The target was a PilZ domain-containing protein from Zooshikella, possibly a single domain of it.

Target sequence: MNDRRKEQRISIAQPLEVYDVHTEHKLGSLVDLSYSGFMLLTTQSISPSRIFQCRLHLTDVPKEERTLNLGVECLWATPSNAPTLFWAGFHIIDISESAQSALEQFIDAHSEAYQTSESNS

Starting antibody Fv: VH: QVQLVQSGAEVKKPGASVKVSCRASGYTVARHQNSWVRQAPGQGLEWMGWIWALYDIIDYSQKLQGRVTMTTDTSTNTVYMELRTLQSDDTAVYYCARNPPPGFGSPGPIGMDVWGQGTTVTVSS VL: DVVMTQSPLSLPVTLGQPASISCRSSQSLLQPSGNTSLNWFQQGPGQSPRRLIYKVSDRTSGVPDRFSGSGSGTDFTLKISRVEAEDVGVYYCMQDSHSPSTFGGGTKVEIK

Computed backbone of the complex, before any changes:
Amino acid sequence: MNDRRKEQRISIAQPLEVYDVHTEHKLGSLVDLSYSGFMLLTTQSISPSRIFQCRLHLTDVPKEERTLNLGVECLWATPSNAPTLFWAGFHIIDISESAQSALEQFIDAHSEAYQTSESNS
Amino acid sequence: QVQLVQSGAEVKKPGASVKVSCRASGYTVARHQNSWVRQAPGQGLEWMGWIWALYDIIDYSQKLQGRVTMTTDTSTNTVYMELRTLQSDDTAVYYCARNPPPGFGSPGPIGMDVWGQGTTVTVSS
Amino acid sequence: DVVMTQSPLSLPVTLGQPASISCRSSQSLLQPSGNTSLNWFQQGPGQSPRRLIYKVSDRTSGVPDRFSGSGSGTDFTLKISRVEAEDVGVYYCMQDSHSPSTFGGGTKVEIK
Repeated sequence: MNDRRKEQRISIAQPLEVYDVHTEHKLGSLVDLSYSGFMLLTTQSISPSRIFQCRLHLTDVPKEERTLNLGVECLWATPSNAPTLFWAGFHIIDISESAQSALEQFIDAHSEAYQTSESNS
Repeated sequence: QVQLVQSGAEVKKPGASVKVSCRASGYTVARHQNSWVRQAPGQGLEWMGWIWALYDIIDYSQKLQGRVTMTTDTSTNTVYMELRTLQSDDTAVYYCARNPPPGFGSPGPIGMDVWGQGTTVTVSS
Repeated sequence: DVVMTQSPLSLPVTLGQPASISCRSSQSLLQPSGNTSLNWFQQGPGQSPRRLIYKVSDRTSGVPDRFSGSGSGTDFTLKISRVEAEDVGVYYCMQDSHSPSTFGGGTKVEIK
């Protein structure tokens, strides 16, 4: 049977930062987010296949759910069309059930920014 | 539907400034790269720069650095381009355009998918 | 800056016949991710540009399948399999694999 939930992607309405847990440095700024991955704008040239333990700080959610701990793998990275910046895409490979639920609730609450069915077809 | 509607034609004297507005509907302007491109009479397209207000990133063409300013007004969902110290060779049609939103399955930049109708700026003495 | 060179500069065509436009970049547009950010735009007389092709060969929604893009590295081609009256205008290639974004000089397509 089909899973009727298609993977939603949302455009970020305000800057959300992702931190590398090991170094405590900013890994990048979130550009989009889905149930299984995200894209960052970063100052680092990140190699594909690198794995990070990351911390994502959500806004507008209860304090207990504001910080998500994620294991992620870089799938690709490419120079952006802005000087010194890179796009990097990540797959979430490790996430607790509670963090997954918080992530999905956050995406669902903000999904209307994606929903404009479209008048341009 | 996504639309970009620009302010009307301008006639300016050399040395003046012009500020062109580009009002977006159907998307939030701050969440996208928004580019400006100009076209002198009978000439090709010239990239001027872009702004991505969400990240506070602005990149101007080197030719125009120091004379151009791009800003956004989130309350009106509008992008502005101001060009100062106008000369006769700044006579052109000025376009705003949206770059497609970045996506997980679409690494790297994708060209402008929605364009405004253009604003003719004429600089003559 | 990456220089984009289009040929021909002017392309008179007969209605219903094929047309082909070349675009060459001064350096490879292949990014480390494996993507190539090469776009084609069409500007009809008195109109704004519209995007026809992105990522070398992907058609924008609503663009007829008589338009196709191909190429790799530094050499790219836009083809129109059968030119229609509405296809007149100037065609531009544009790269944004490298900062800053740069356009080709344009190819004017006219019906004979």

All structures and all changes in binding came from computation, and none was checked by experiment.

We began with heavy-chain Tyr55 to Glu and light-chain Ser33 to Arg, numbering sequentially along each chain. This mutant came out behind in the prediction. Tyr55 had rested against the target's Ser29 and Leu41 and hydrogen-bonded to its Leu30 backbone, while Ser33 had touched target Thr78. The mutant could not be placed reliably, so its contacts offered no explanation.

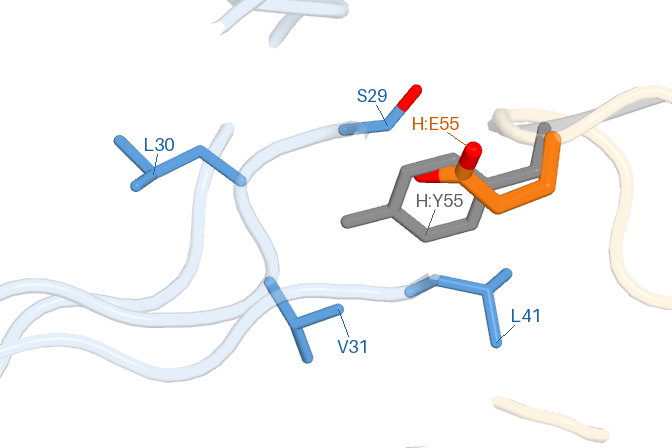
Heavy-chain Tyr55 (gray) to Glu (orange), overlaid on the earlier pose, with target Ser29, Leu30, Val31 and Leu41 in blue. Only one of the repeated predictions is pictured each time, with dashes for its possible hydrogen bonds; some don't hold up in repeat predictions, and the text doesn't count them.

Heavy-chain Phe104 to His left predicted binding about level. In CDR-H3, the phenylalanine had nestled among target Arg9, Phe38, Leu75, Gly89 and Phe90, with backbone hydrogen bonds to Asp32 and Trp76. Histidine made no lasting contact, and the contacts did not explain why that cost so little. We kept Phe104.

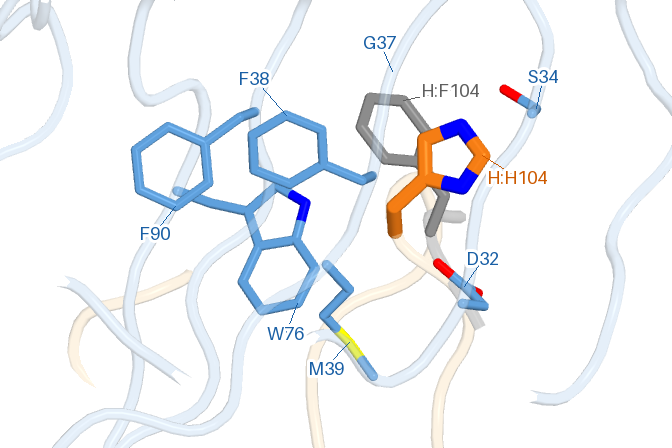
Heavy-chain Phe104 to His, with target Asp32, Phe38, Trp76 and Phe90.

With heavy-chain Pro101 to Leu, the mutant outperformed by a wide margin in silico. The proline had no stable partner, and leucine only grazed target Val31 and Thr116. The antibody shifted, however, bringing heavy-chain Tyr55 onto target Pro15. Removing proline's backbone constraint may have let CDR-H3 settle better. This became the working design.

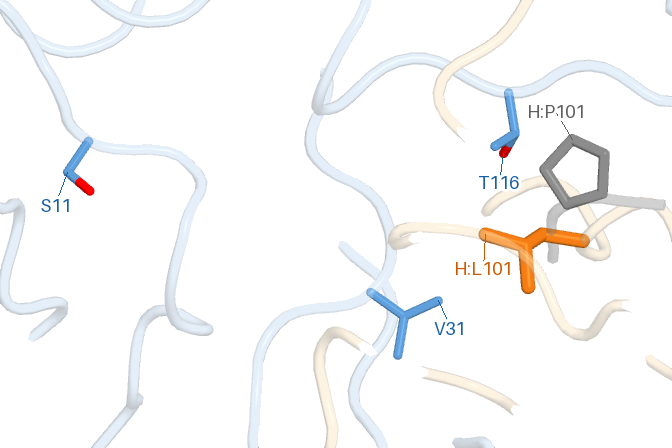
Heavy-chain Pro101 to Leu, with target Ser11, Val31 and Thr116.

Combining heavy-chain Arg31 to Thr, Pro102 to Ile and Pro109 to Ser gave an expected weaker binder. Arg31 had hydrogen-bonded to the target backbone at Val31 and Ala113, whereas threonine lay against Ala13. Ile102 traded target Met39 for Val31, and Ser109 only brushed target Trp87, where proline had packed. The pose moved too, and no single mutation could be blamed.

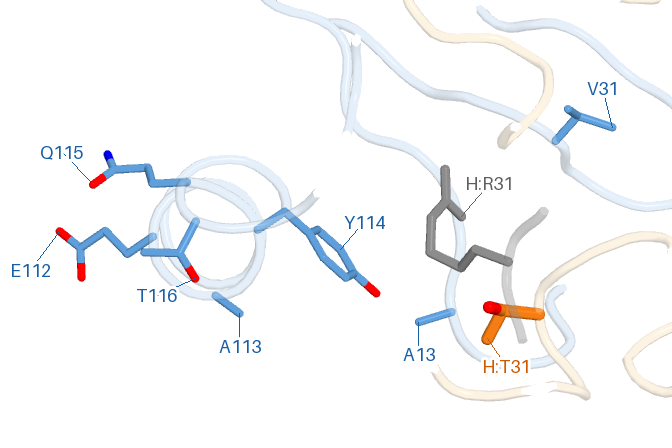
Heavy-chain Arg31 to Thr, with target Ala13, Val31, Ala113 and Tyr114.

Next came heavy-chain Ser106 to Asn with light-chain Ser33 to Ala, which came out ahead in the prediction. Neither residue at 106 held on to the target. Ala33 kept the contact with target Thr78 and added Trp76, and light-chain Asn35 gained a hydrogen bond to Thr78. A methyl group plausibly suited the tryptophan's surface, though it was not tested alone. Both mutations entered the working design.

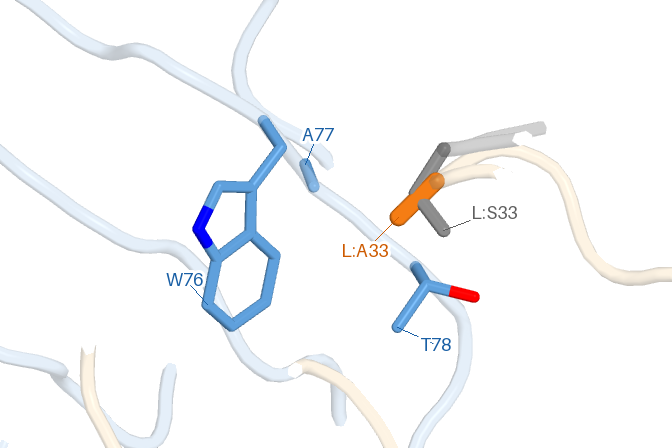
Light-chain Ser33 to Ala, with target Trp76, Ala77 and Thr78.

Heavy-chain Leu101 to Val, together with light-chain Pro32 to Phe and Ala33 to Leu, underperformed badly in silico. Val101 lost target Thr116, Phe32 gave up proline's packing on target Pro79, and Leu33 kept Trp76 but lost Thr78. The bulkier CDR-L1 side chains may have pushed the antibody out of position.

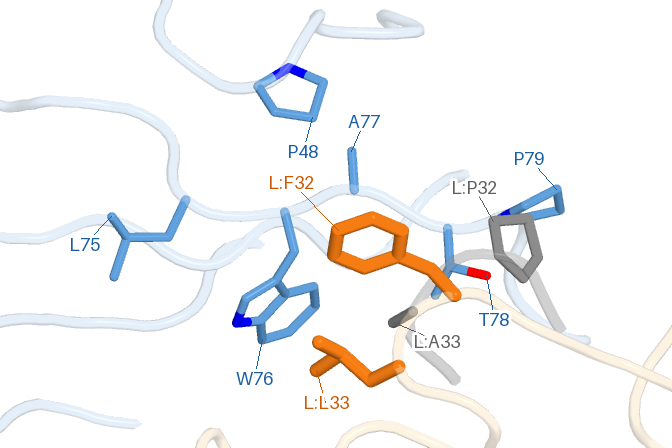
Light-chain Pro32 to Phe and Ala33 to Leu, with target Trp76, Thr78 and Pro79.

Heavy-chain Tyr55 to Glu and Phe104 to Ser, with light-chain Tyr54 to Phe, fell far behind in the prediction. Glu55 hydrogen-bonded to target Ser29 but lost Pro15 and the Leu30 backbone. Ser104 bonded to target Arg9 but left the largely hydrophobic patch around Phe38, Leu75 and Phe90. Light-chain position 54, in the framework, stayed clear of the target. The polar contacts apparently could not replace the aromatic packing.

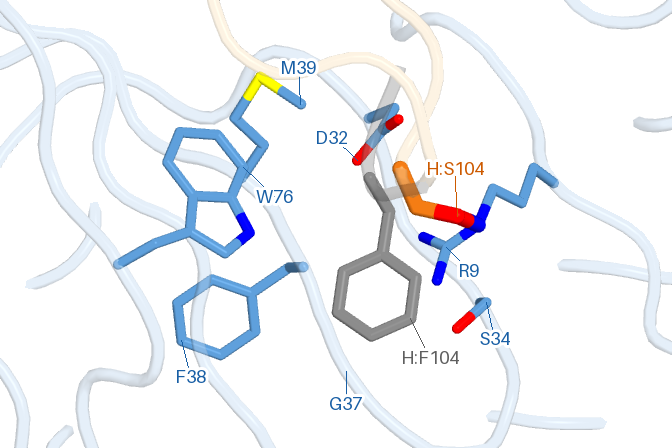
Heavy-chain Phe104 to Ser, with target Arg9, Asp32, Phe38 and Trp76.

On its own, heavy-chain Pro102 to Phe was expected to be a weaker binder. The larger ring met the same target residues, Met39 and Trp87. Meanwhile, heavy-chain Leu101 lost target Thr116 and light-chain Asn35 lost its bond to Thr78, suggesting that in this setting the bulk disturbed other contacts.

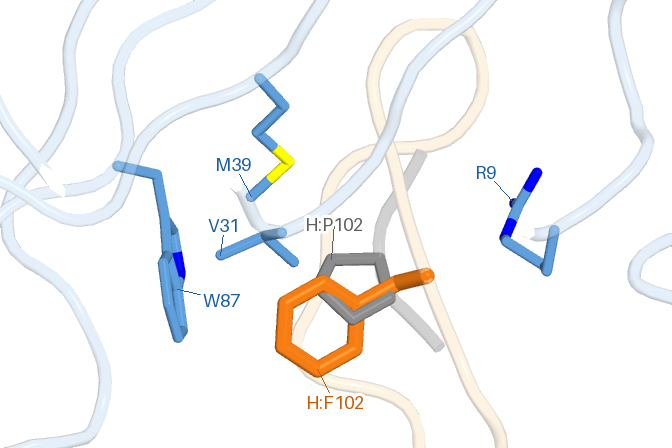
Heavy-chain Pro102 to Phe, with target Val31, Met39 and Trp87.

We then had heavy-chain Trp50 to Ala and Asp56 to Trp, a mutant that came out far behind in the prediction. Trp50, in CDR-H2, had covered the target's loop at Asn81 and Ala82. Alanine could not reach it, position 56 engaged nothing before or after, and the pose shifted. Losing the broad indole surface was the likelier cause.

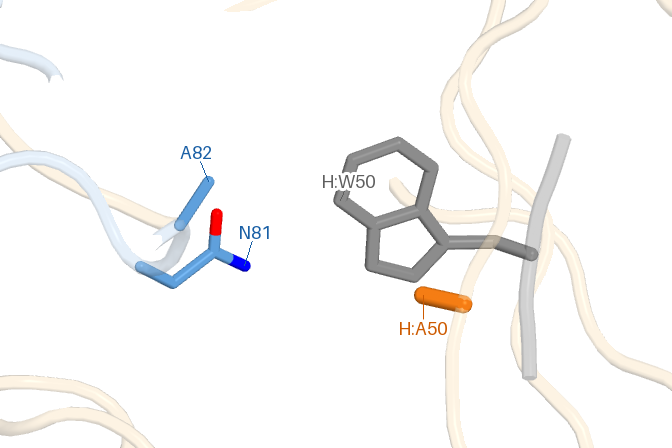
Heavy-chain Trp50 to Ala, with target Asn81 and Ala82.

Heavy-chain Arg31 to Tyr with Leu54 to Asn underperformed in silico. Arginine's hydrogen bonds to target Ala113 and Tyr114 gave way to simple packing on Ala13. Leu54 had leaned on target Gln14 and Pro15, which asparagine only skimmed. That loop may prefer a nonpolar partner, although either mutation could have been responsible.

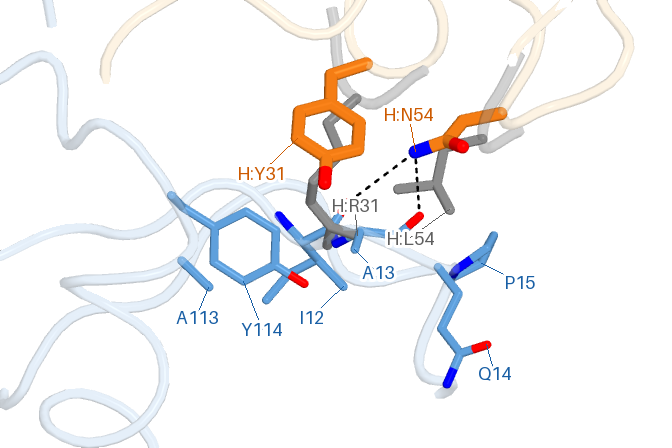
Heavy-chain Arg31 to Tyr and Leu54 to Asn, with target Ala13, Gln14, Pro15 and Tyr114.

A weaker binder was expected from heavy-chain Leu54 to Phe, Ile57 to Ala and Asp113 to Trp. Phe54 spread across target Ile12 through Pro15, but Ala57 lost isoleucine's contact with target Ala82, and heavy-chain position 113 remained unengaged. Heavy-chain Arg31 also slipped off target Ala113 and Tyr114. Wider coverage of one loop seemingly did not offset the losses.

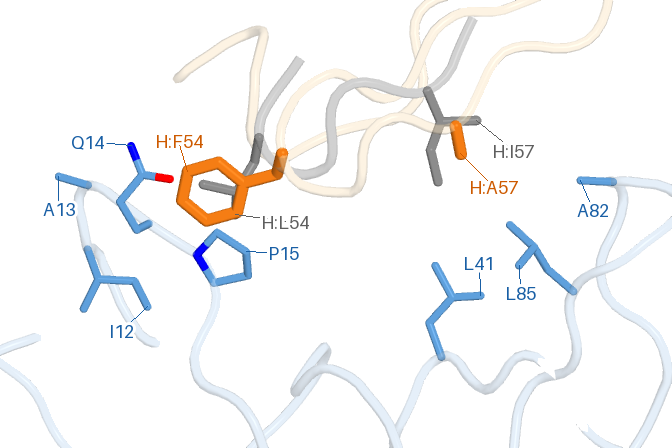
Heavy-chain Leu54 to Phe and Ile57 to Ala, with target Ile12, Gln14, Pro15 and Ala82.

Heavy-chain Ala30 to Arg, Pro102 to Phe and Gly103 to Thr together outperformed the working design in silico, and replaced it. Arg30 reached the target's Ala13 backbone with a hydrogen bond, where alanine had no partner. Thr103 packed against target Arg9, where glycine had only faint contacts elsewhere, and Phe102 added target Val31 to Met39 and Trp87. Since Phe102 alone had been unfavorable, its companions or the shifted pose presumably made the difference.

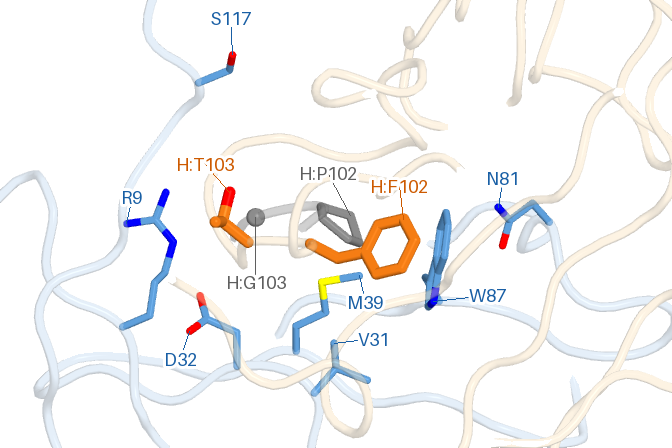
Heavy-chain Pro102 to Phe and Gly103 to Thr, with target Arg9, Val31, Met39 and Trp87.

For heavy-chain Trp52 to Phe, the expectation was a much weaker binder. Tryptophan had lain against target Val31, but the smaller ring met Trp87 instead. Heavy-chain Asp59 also lost target Pro83, and Leu101 lost Arg9. The full indole was probably needed to keep the antibody seated.

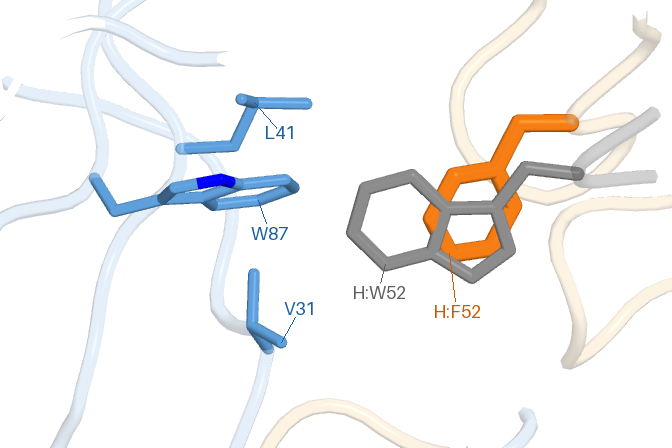
Heavy-chain Trp52 to Phe, with target Val31, Leu41 and Trp87.

Heavy-chain Tyr55 to Trp came out far behind in the prediction. Tryptophan kept target Pro15 and Ser29 and added packing on Leu30 and Val31, but the hydrogen bond to the Leu30 backbone disappeared. Glutamate had lacked that bond too, suggesting that this site needed tyrosine's hydroxyl as well as its ring.

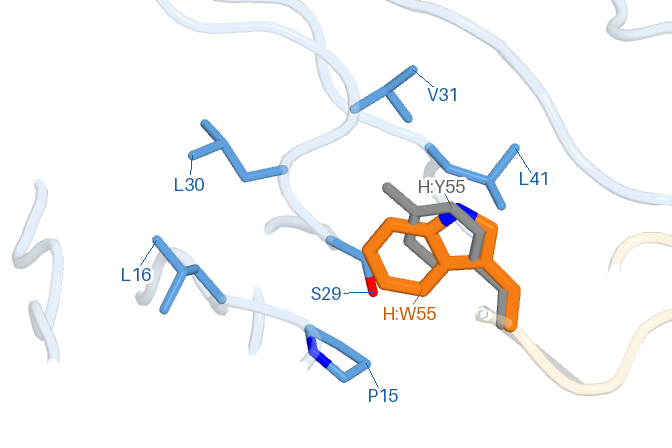
Heavy-chain Tyr55 to Trp, with target Pro15, Ser29, Leu30 and Val31.

Heavy-chain Arg31 to Gly and Phe102 to Pro, with light-chain Ala33 to Asn, underperformed in silico. Glycine gave up arginine's contacts, by then with target Ile10 and Ser11. Pro102 and Asn33 kept their predecessors' partners, yet heavy-chain Phe104 lost target Phe38 and its bond to Trp76, and light-chain Asn35 lost its bond to Thr78. The cost may have been spread over several sites.

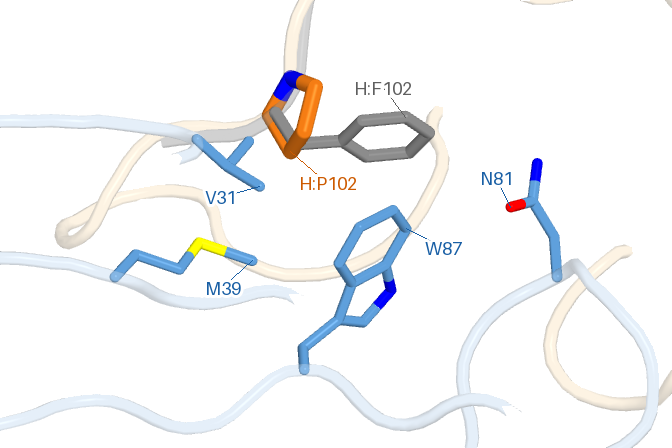
Heavy-chain Phe102 to Pro, with target Val31, Met39 and Trp87.

Heavy-chain Arg31 to Thr, Leu54 to Val and Ile110 to Glu gave an expected stronger binder, and all were kept. Thr31 exchanged arginine's bond to the target's Ile10 backbone for one to Ser11, and packed on Ile12 and Ala13. Val54 sat against target Ala13 and Gln14, releasing Pro15. Glu110 formed a salt bridge with target Arg9, where isoleucine had no partner. That charge pairing probably helped, but was not isolated, and Thr31 had earlier appeared in a mutant that fell behind.

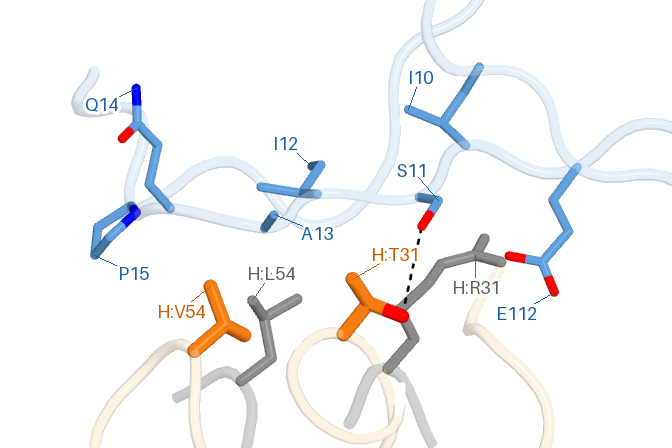
Heavy-chain Arg31 to Thr and Leu54 to Val, with target Ser11, Ile12, Ala13 and Gln14.

That mutant was the best overall, far ahead of the start in the prediction and with a confidently modelled interface. It carried heavy-chain Arg30, Thr31, Val54, Leu101, Phe102, Thr103, Asn106 and Glu110, plus light-chain Ala33.

Final sequences: VH: QVQLVQSGAEVKKPGASVKVSCRASGYTVRTHQNSWVRQAPGQGLEWMGWIWAVYDIIDYSQKLQGRVTMTTDTSTNTVYMELRTLQSDDTAVYYCARNPLFTFGNPGPEGMDVWGQGTTVTVSS VL: DVVMTQSPLSLPVTLGQPASISCRSSQSLLQPAGNTSLNWFQQGPGQSPRRLIYKVSDRTSGVPDRFSGSGSGTDFTLKISRVEAEDVGVYYCMQDSHSPSTFGGGTKVEIK

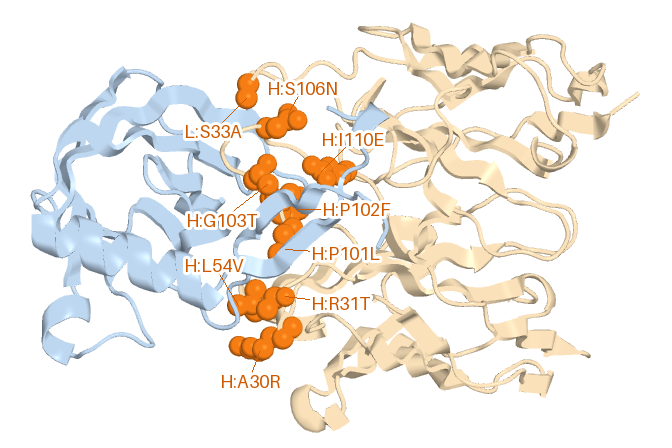
The final complex, with the target pale blue, the antibody pale orange and the side chains changed from the start as orange spheres.

So what did this target want? The predictions favored an aromatic core on the heavy chain: Trp52 against target Val31 and Leu41, Tyr55 bonding to the Leu30 backbone and, less directly tested, Trp50 over Asn81 and Ala82. Phe104 filled the target's Phe38, Leu75 and Phe90 patch, although histidine was tolerated. Leucine in place of proline at heavy-chain 101 gave the clearest single gain, while Phe102, against target Met39 and Trp87, was favored only in combination.

Around that core, the predictions favored combinations with an acid at heavy-chain 110 facing target Arg9, hydrogen-bonding side chains at 30 and 31 and a modest aliphatic one at 54 along the target's Ser11 to Gln14 loop, and compact light-chain Pro32 and Ala33 beside target Trp76 to Pro79. They argued against swapping Trp52 or Tyr55 even for other aromatics and, on evidence from combined mutations, against stripping the rings from heavy-chain 50 and 104 or crowding CDR-L1.